# A nanobody interface with a cyclic nucleotide-binding domain

The target was a cyclic nucleotide-binding domain-containing protein from Rhodospirillales, possibly a single domain of it: MNNSARRVIFPKGATVFAEGEPGTTAYVVESGRVAVFKTVKGKRVEIGDVTQGGIFGEMALIDDHPRMASAVAEEETACVIIGKERLSEQLDKAPKGVKVIVNALLGNIRAMGAELAEATVILAHDAD

The starting binder was this nanobody: QVQLVESGGGSVQAGGSLRLSCAASGYTIIGYVMAWFRQAPGKGDERVAVINVAFEVTNYADSVKGRFTISQDNAKNTVYLQMNSLKPEDTALYYCASKRATYFGSGPYNWGQGTQVTVSS

The predicted pose of the binder on its target:
């Protein structure tokens, strides 16, 4: 019964996960709001804002890399937890080439995200 | 070009039921959050139902919880709003809306034109 609907409530200000942590779960927001951001040289660079129905942390369902970004509840937030096992059956059914391409795209996204966050901090530092 | 077309609105007596449909074109809904909003005369927009299509996670406004059900038919690229036990205060212009489910590249909702629901006492 409880295994089919794993839910969690985060109070305002709670860290759902931090950039660089290992992780194997994604979250779908049922109610509330989650900010997703990277930290570069102590500065927070916003990547996204997730509200009802949105998903975050989904890259952990596919690859084994650490969390790309931090996620923080900006208000009381209820989430449905999506485990890696939920996606494993579908990935096993996908043609091998599709799985390879998906992982390559994720690697590109992680690299681009890191470069953009660095550039954002540099530009803010150089501002008039 | 993406479009959302609502249908199924109309007039019904209190206690009745209606089913609204929202057909999407220009994209498949599987990667999206789909929502129904309503705007009653003289009132702001109210988000009445939301679904993450891929994972079927739903949320409902307290005002409609237990009476309204959002659902999908991915083969028809369509979402529905089943409205039961309708009340005069449910009278409103109902809008379908969509946005990407992911935070990265997610923008504001894309809106349909709306379909009128009128509930008489």

Residues are numbered sequentially along each chain, not by an antibody scheme. All structures were computer models, and all effects on binding were predicted from them rather than measured.

The site lay mostly on the target's strands. From the binder's CDR2 loop, F55 and V57 covered a hydrophobic patch formed by target V28, I55, V80 and I82. Binder V33, R47, N52, N59 and K99 gathered around target T51, Q52 and G53. In CDR3, binder A101 made a backbone hydrogen bond with target I55, and binder Y103 lay against target V36, I47, G48, V50 and F56. Each mutant was built on the current lead, at first the starting design.

## CDR2 and neighbouring CDR3 positions

The predicted consequence of F55S/N59M for complex formation was a large loss. Binder F55 had rested on target V28, I55 and I82, while binder N59 had hydrogen-bonded to target Q52 and the backbone of target E30. The mutant could not be placed reliably, so its contacts were unknown. Serine offers little hydrophobic surface and methionine lacks asparagine's amide, so either edit could have contributed.

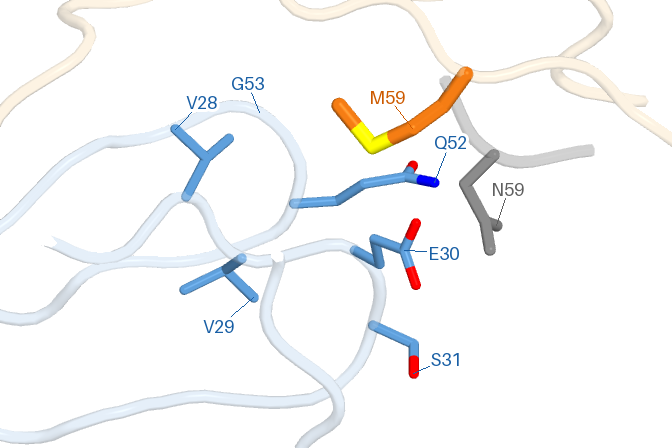
N59M near target E30, S31 and Q52, with the old side chain in gray, the new one in orange and target residues in blue. Only one of the repeated predictions is pictured each time, with dashes for its possible hydrogen bonds; the text goes by what most predictions agree on, which may be fewer bonds.

With A54R/V57I, computed affinity went sharply down. Binder A54 had made no consistent contact, whereas binder V57 had fitted against target V28, E30 and V80. No dependable binding geometry emerged. A long, charged arginine may have been hard to accommodate, or isoleucine's extra carbon may have crowded a snug site.

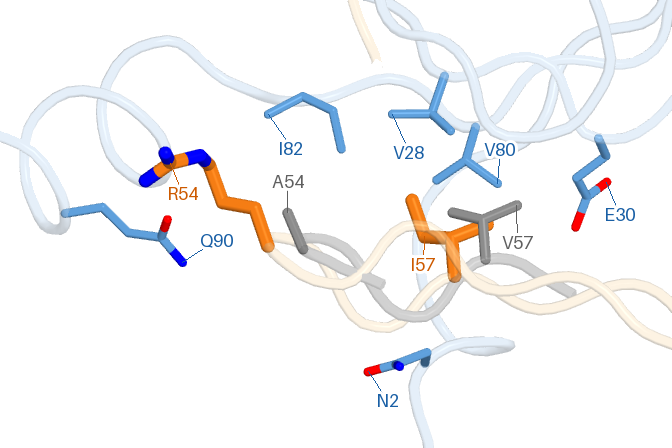
A54R and V57I with target V28, E30, V80, I82 and Q90.

N59D rendered the binder less potent than the current lead in the prediction, and left its placement uncertain. Aspartate keeps asparagine's shape but cannot donate a side-chain hydrogen bond. It would also put a negative charge near target E30, a plausible further cost.

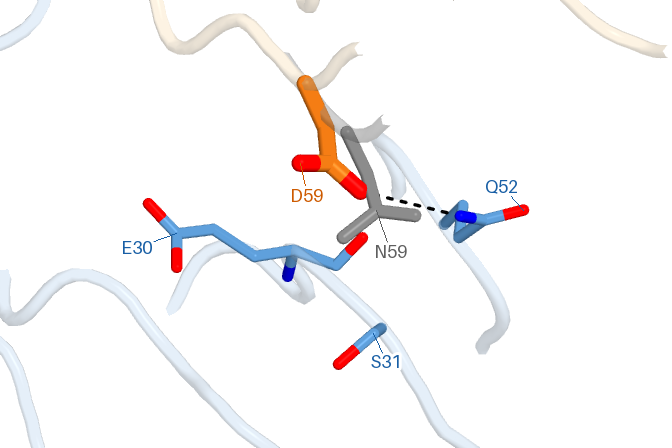
N59D beside target E30, S31 and Q52.

The modelled affinity of V50Q/N52R/F55M/A101L seemed far lower than the current lead's. Binder V50 had only grazed target Q52, but binder N52 had touched target V28 and G53 and hydrogen-bonded to the latter's backbone. Larger side chains at binder positions 52 and 101 may have obstructed close approaches to the target backbone, while methionine gave up the ring at 55. Without a credible complex, no single edit could be blamed.

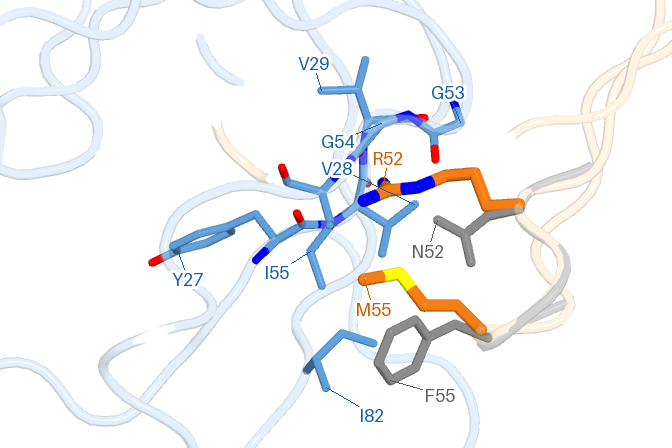
F55M and N52R, laid onto the earlier design's pose, near target V28, G53, I55 and I82.

The thing to know about F55Q/V57W/T102D/Y103F was that it greatly weakened the predicted interaction. In the binder, F55 became polar and V57 much bulkier, both over the hydrophobic patch. Binder T102, which had brushed target I55 and E58, became acidic, and binder Y103 lost its hydroxyl. The mutant found no settled orientation, and these effects could not be separated.

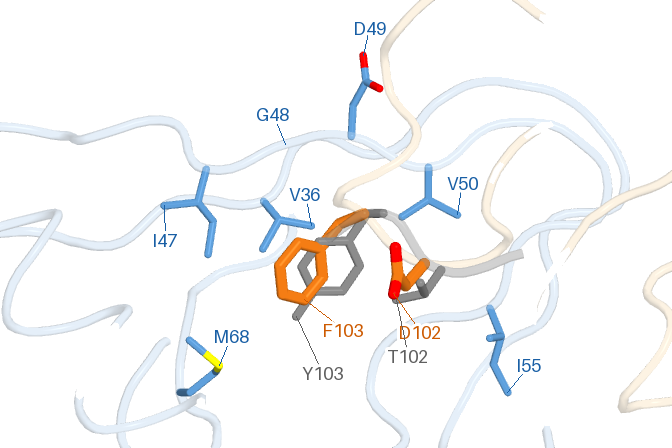
Y103F and T102D with target V36, I47, D49, V50 and I55.

With N59Q included, the binder was predicted to underperform the current lead. Glutamine still lay against target E30 and Q52, but asparagine's hydrogen bonds were gone, perhaps because the longer side chain carried the amide past its partners. Elsewhere, the backbone of binder F55 gained a hydrogen bond to target R86, and binder F104 met target I47. These additions evidently did not compensate.

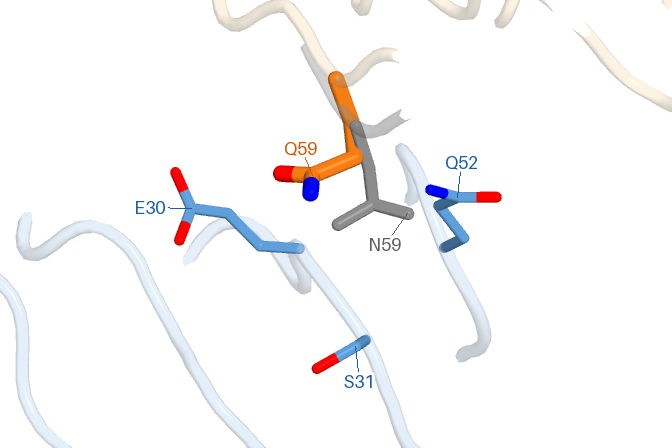
N59Q beside target E30, S31 and Q52.

For complex formation, T102K meant a large predicted loss. Binder T102 had made only glancing contact with target I55 and E58. A lysine might have paired with that glutamate, yet no trustworthy complex resulted. The old contacts did not explain so large an effect.

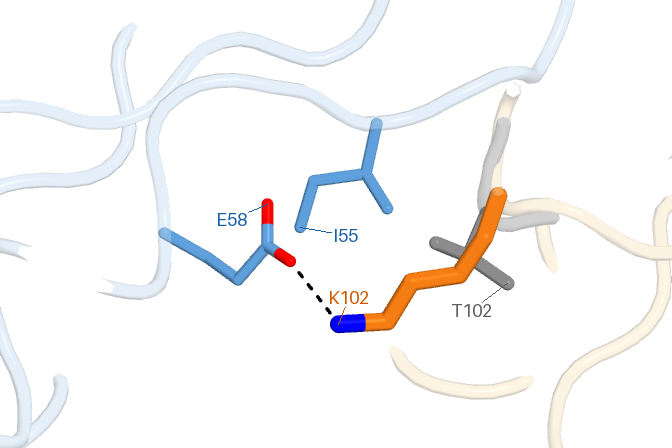
T102K near target I55 and E58.

V57N sent computed affinity far down, with no reliable fit to inspect. Asparagine is close to valine in size, but burying its amide against target V28 and V80 would cost hydrogen bonds to water. This single edit suggested that binder position 57 needed a nonpolar surface. The starting design remained the current lead.

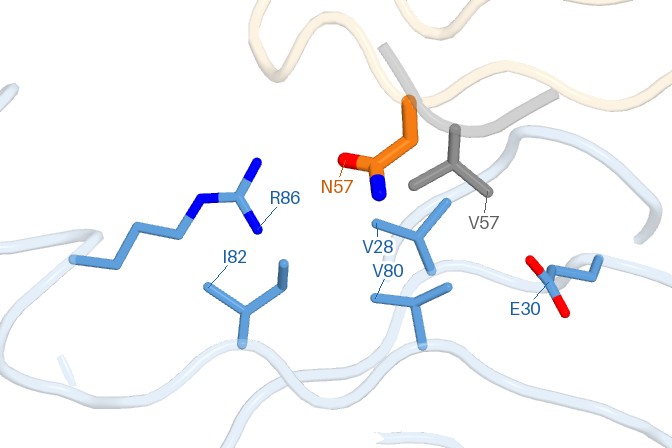
V57N among target V28, E30, V80 and I82.

## CDR3 and the strand around target I55

Y103W made the binder more potent in the prediction, and this mutant became the current lead. Tryptophan kept tyrosine's contacts with target V36, I47 and F56, and traded those with target G48 and V50 for target M59 and M68. It also hydrogen-bonded to target E58 and paired backbone to backbone with target D49. The larger ring system probably filled this hydrophobic pocket better while still offering a polar group. Elsewhere, binder F55 reached target L87 and binder F104 reached target L116, although binder A101 lost its backbone bond to target I55.

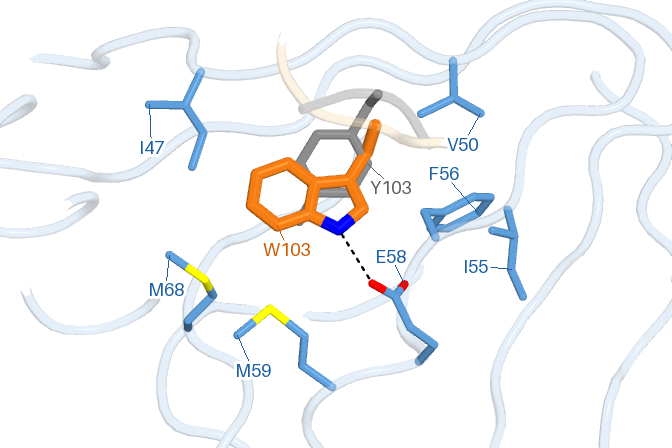
Y103W among target I47, F56, E58, M59 and M68.

Compared with the current lead, F55V/A101V appeared to have much lower modelled affinity. Binder F55 had spanned target V28, I55, I82, R86 and L87, while binder A101 had skimmed target G53, G54 and I55. The new contacts could not be established. Valine may have been too short to replace the ring, or its branching may have been awkward at binder position 101.

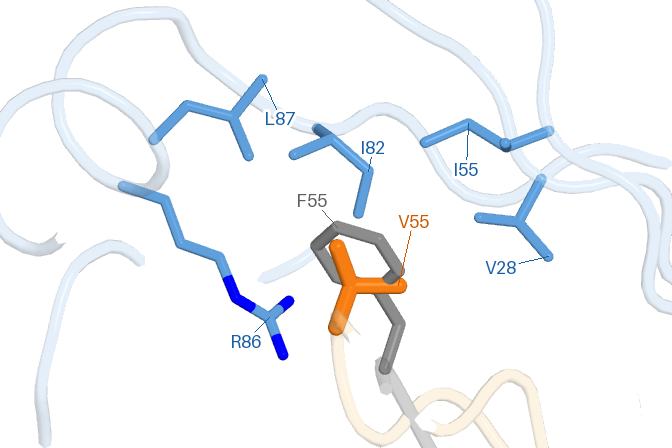
F55V with target V28, I55, I82, R86 and L87.

The main point about A101P was that it strengthened the predicted interaction, so it was carried forward. Where alanine had hardly met the strand, proline nestled against target I55 and restored the backbone hydrogen bond to it. Proline has no backbone NH, but its carbonyl can still accept a bond. Its ring may have held CDR3 in a suitable shape.

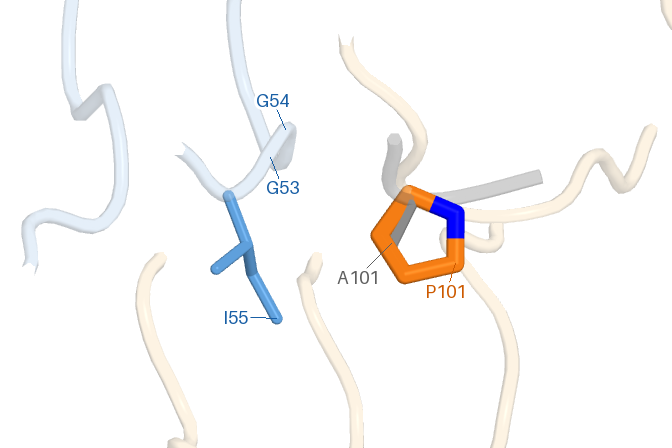
A101P beside target G53, G54 and I55.

Carrying V33N/P101L, the binder was expected to fall far short of the current lead. Binder V33 had sat against target G53, and binder P101 against target I55. No convincing arrangement was found for the mutant. A polar group at the first contact, or the exchange of a rigid ring for a larger, flexible side chain at the second, could have been responsible.

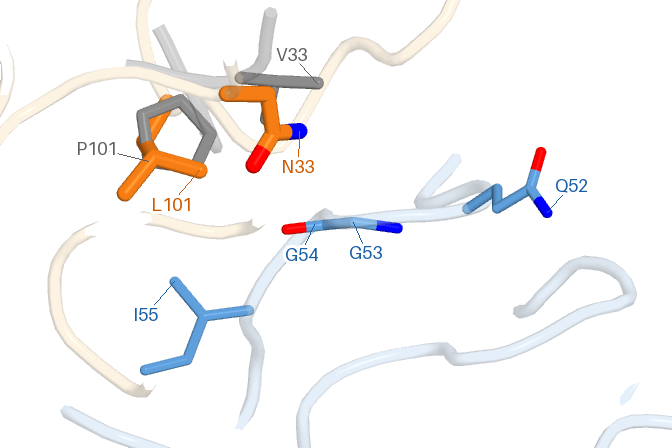
V33N and P101L with target Q52, G53, G54 and I55.

## Around target Q52 and the adjoining strands

The predicted consequence of T58I/N59Y was a gain in binding, and both edits entered the current lead. Binder position 58 only grazed target E30 before and after. Binder Y59 gave up asparagine's hydrogen bond to the target E30 backbone and lay against target S31 and Q52. A broad ring may have repaid that loss in a way glutamine had not, although the tyrosine was never tested alone.

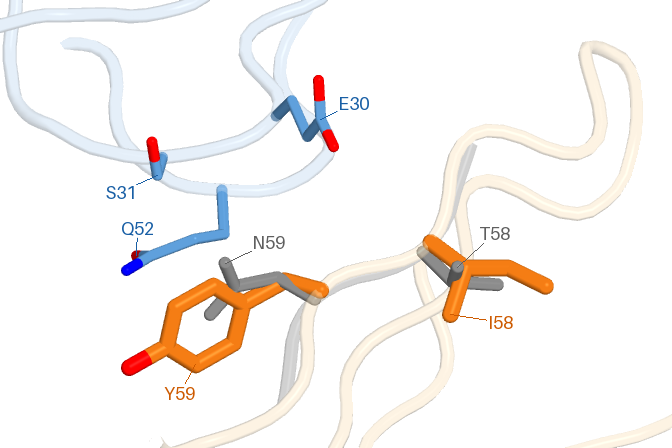
N59Y and T58I near target E30, S31 and Q52.

With V33H/F55L, computed affinity dropped steeply, and the binding geometry was unresolved. Histidine may have been too bulky where binder V33 had met target G53. Leucine, though hydrophobic, may have failed to match the reach of binder F55 across target V28, I55, I82 and R86.

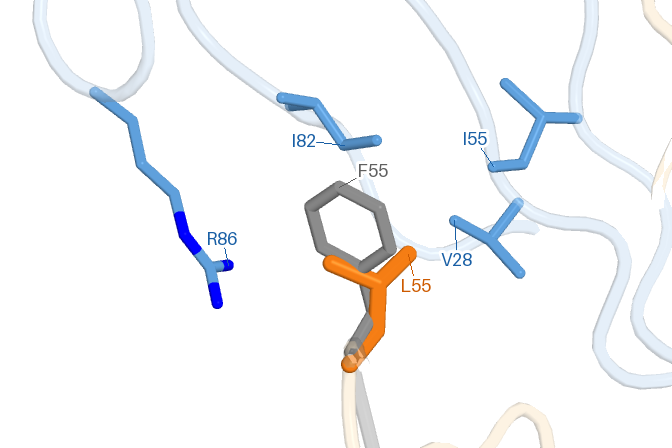
F55L, laid onto the earlier design's pose, with target V28, I55, I82 and R86.

G31L/K99R/G105S/P108Y rendered the binder more potent in the model, and all four edits were kept. Binder K99 had by then only brushed target T51, whereas arginine hydrogen-bonded to the backbone of target Q52. Binder S105 lost glycine's backbone bond with target I47 and lightly touched target D49. Its unchanged neighbour, binder S106, gained hydrogen bonds to target T51 and to the backbones of target D49 and T51. Binder Y108 just reached target Q52, where proline had made no lasting contact, and binder position 31 had no steady partner before or after. CDR3 may have resettled along this stretch, but no one edit could be credited.

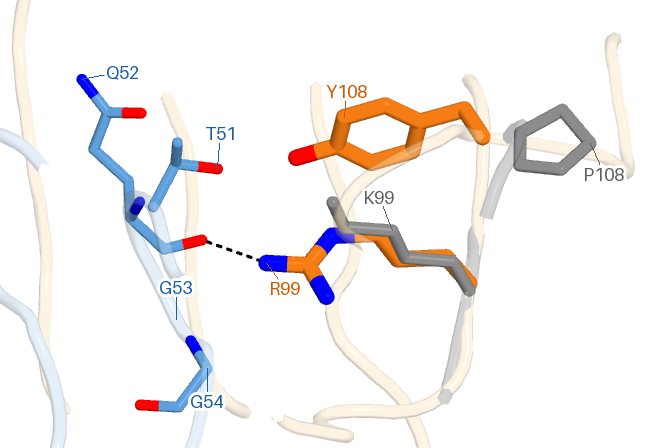
K99R and P108Y with target T51, Q52, G53 and G54.

The predicted affinity of I58L seemed about the same as that of the current lead, so the edit was not kept. Both side chains merely skirted target E30, which probably left little for a change in branching to affect.

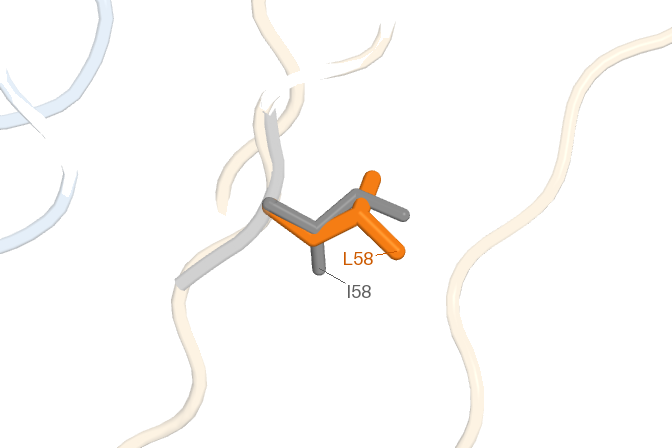
I58L, with no target residue near enough to be drawn.

## The interface as a whole

The best design combined G31L/T58I/N59Y/K99R/A101P/Y103W/G105S/P108Y. It had a confidently modelled interface and was predicted to bind far better than the starting nanobody.

Its sequence was: QVQLVESGGGSVQAGGSLRLSCAASGYTIILYVMAWFRQAPGKGDERVAVINVAFEVIYYADSVKGRFTISQDNAKNTVYLQMNSLKPEDTALYYCASRRPTWFSSGYYNWGQGTQVTVSS

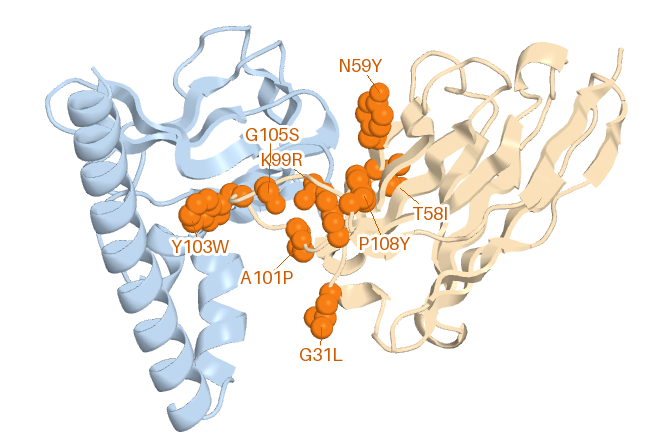
The final complex, with the target in pale blue, the binder in pale orange and side chains that differ from the start as orange spheres.

The predictions favored a binder with two hydrophobic anchors. One was tryptophan at binder position 103, set among target V36, I47, F56, M59, M68 and I109 and hydrogen-bonded to target E58. The other was the binder's aromatic F55 and compact V57, over target V28, I55, V80 and I82. Between them, proline suited binder position 101, against target I55.

Around target T51 to G53, the favored design combined packing from binder V33, V50 and Y59 with hydrogen bonds from binder R47, N52, R99 and S106, many of them to the target backbone. Support for binder Y59 and R99 came only from combined edits.

The predictions argued most directly against asparagine at binder position 57, aspartate or glutamine at 59, and lysine at 102. Every mutant that replaced binder V33, N52 or F55, or put leucine or valine at 101, also fared much worse, though always alongside other edits. They favored keeping those close contacts intact and adding bulk where the target appeared to have room, most clearly at binder position 103.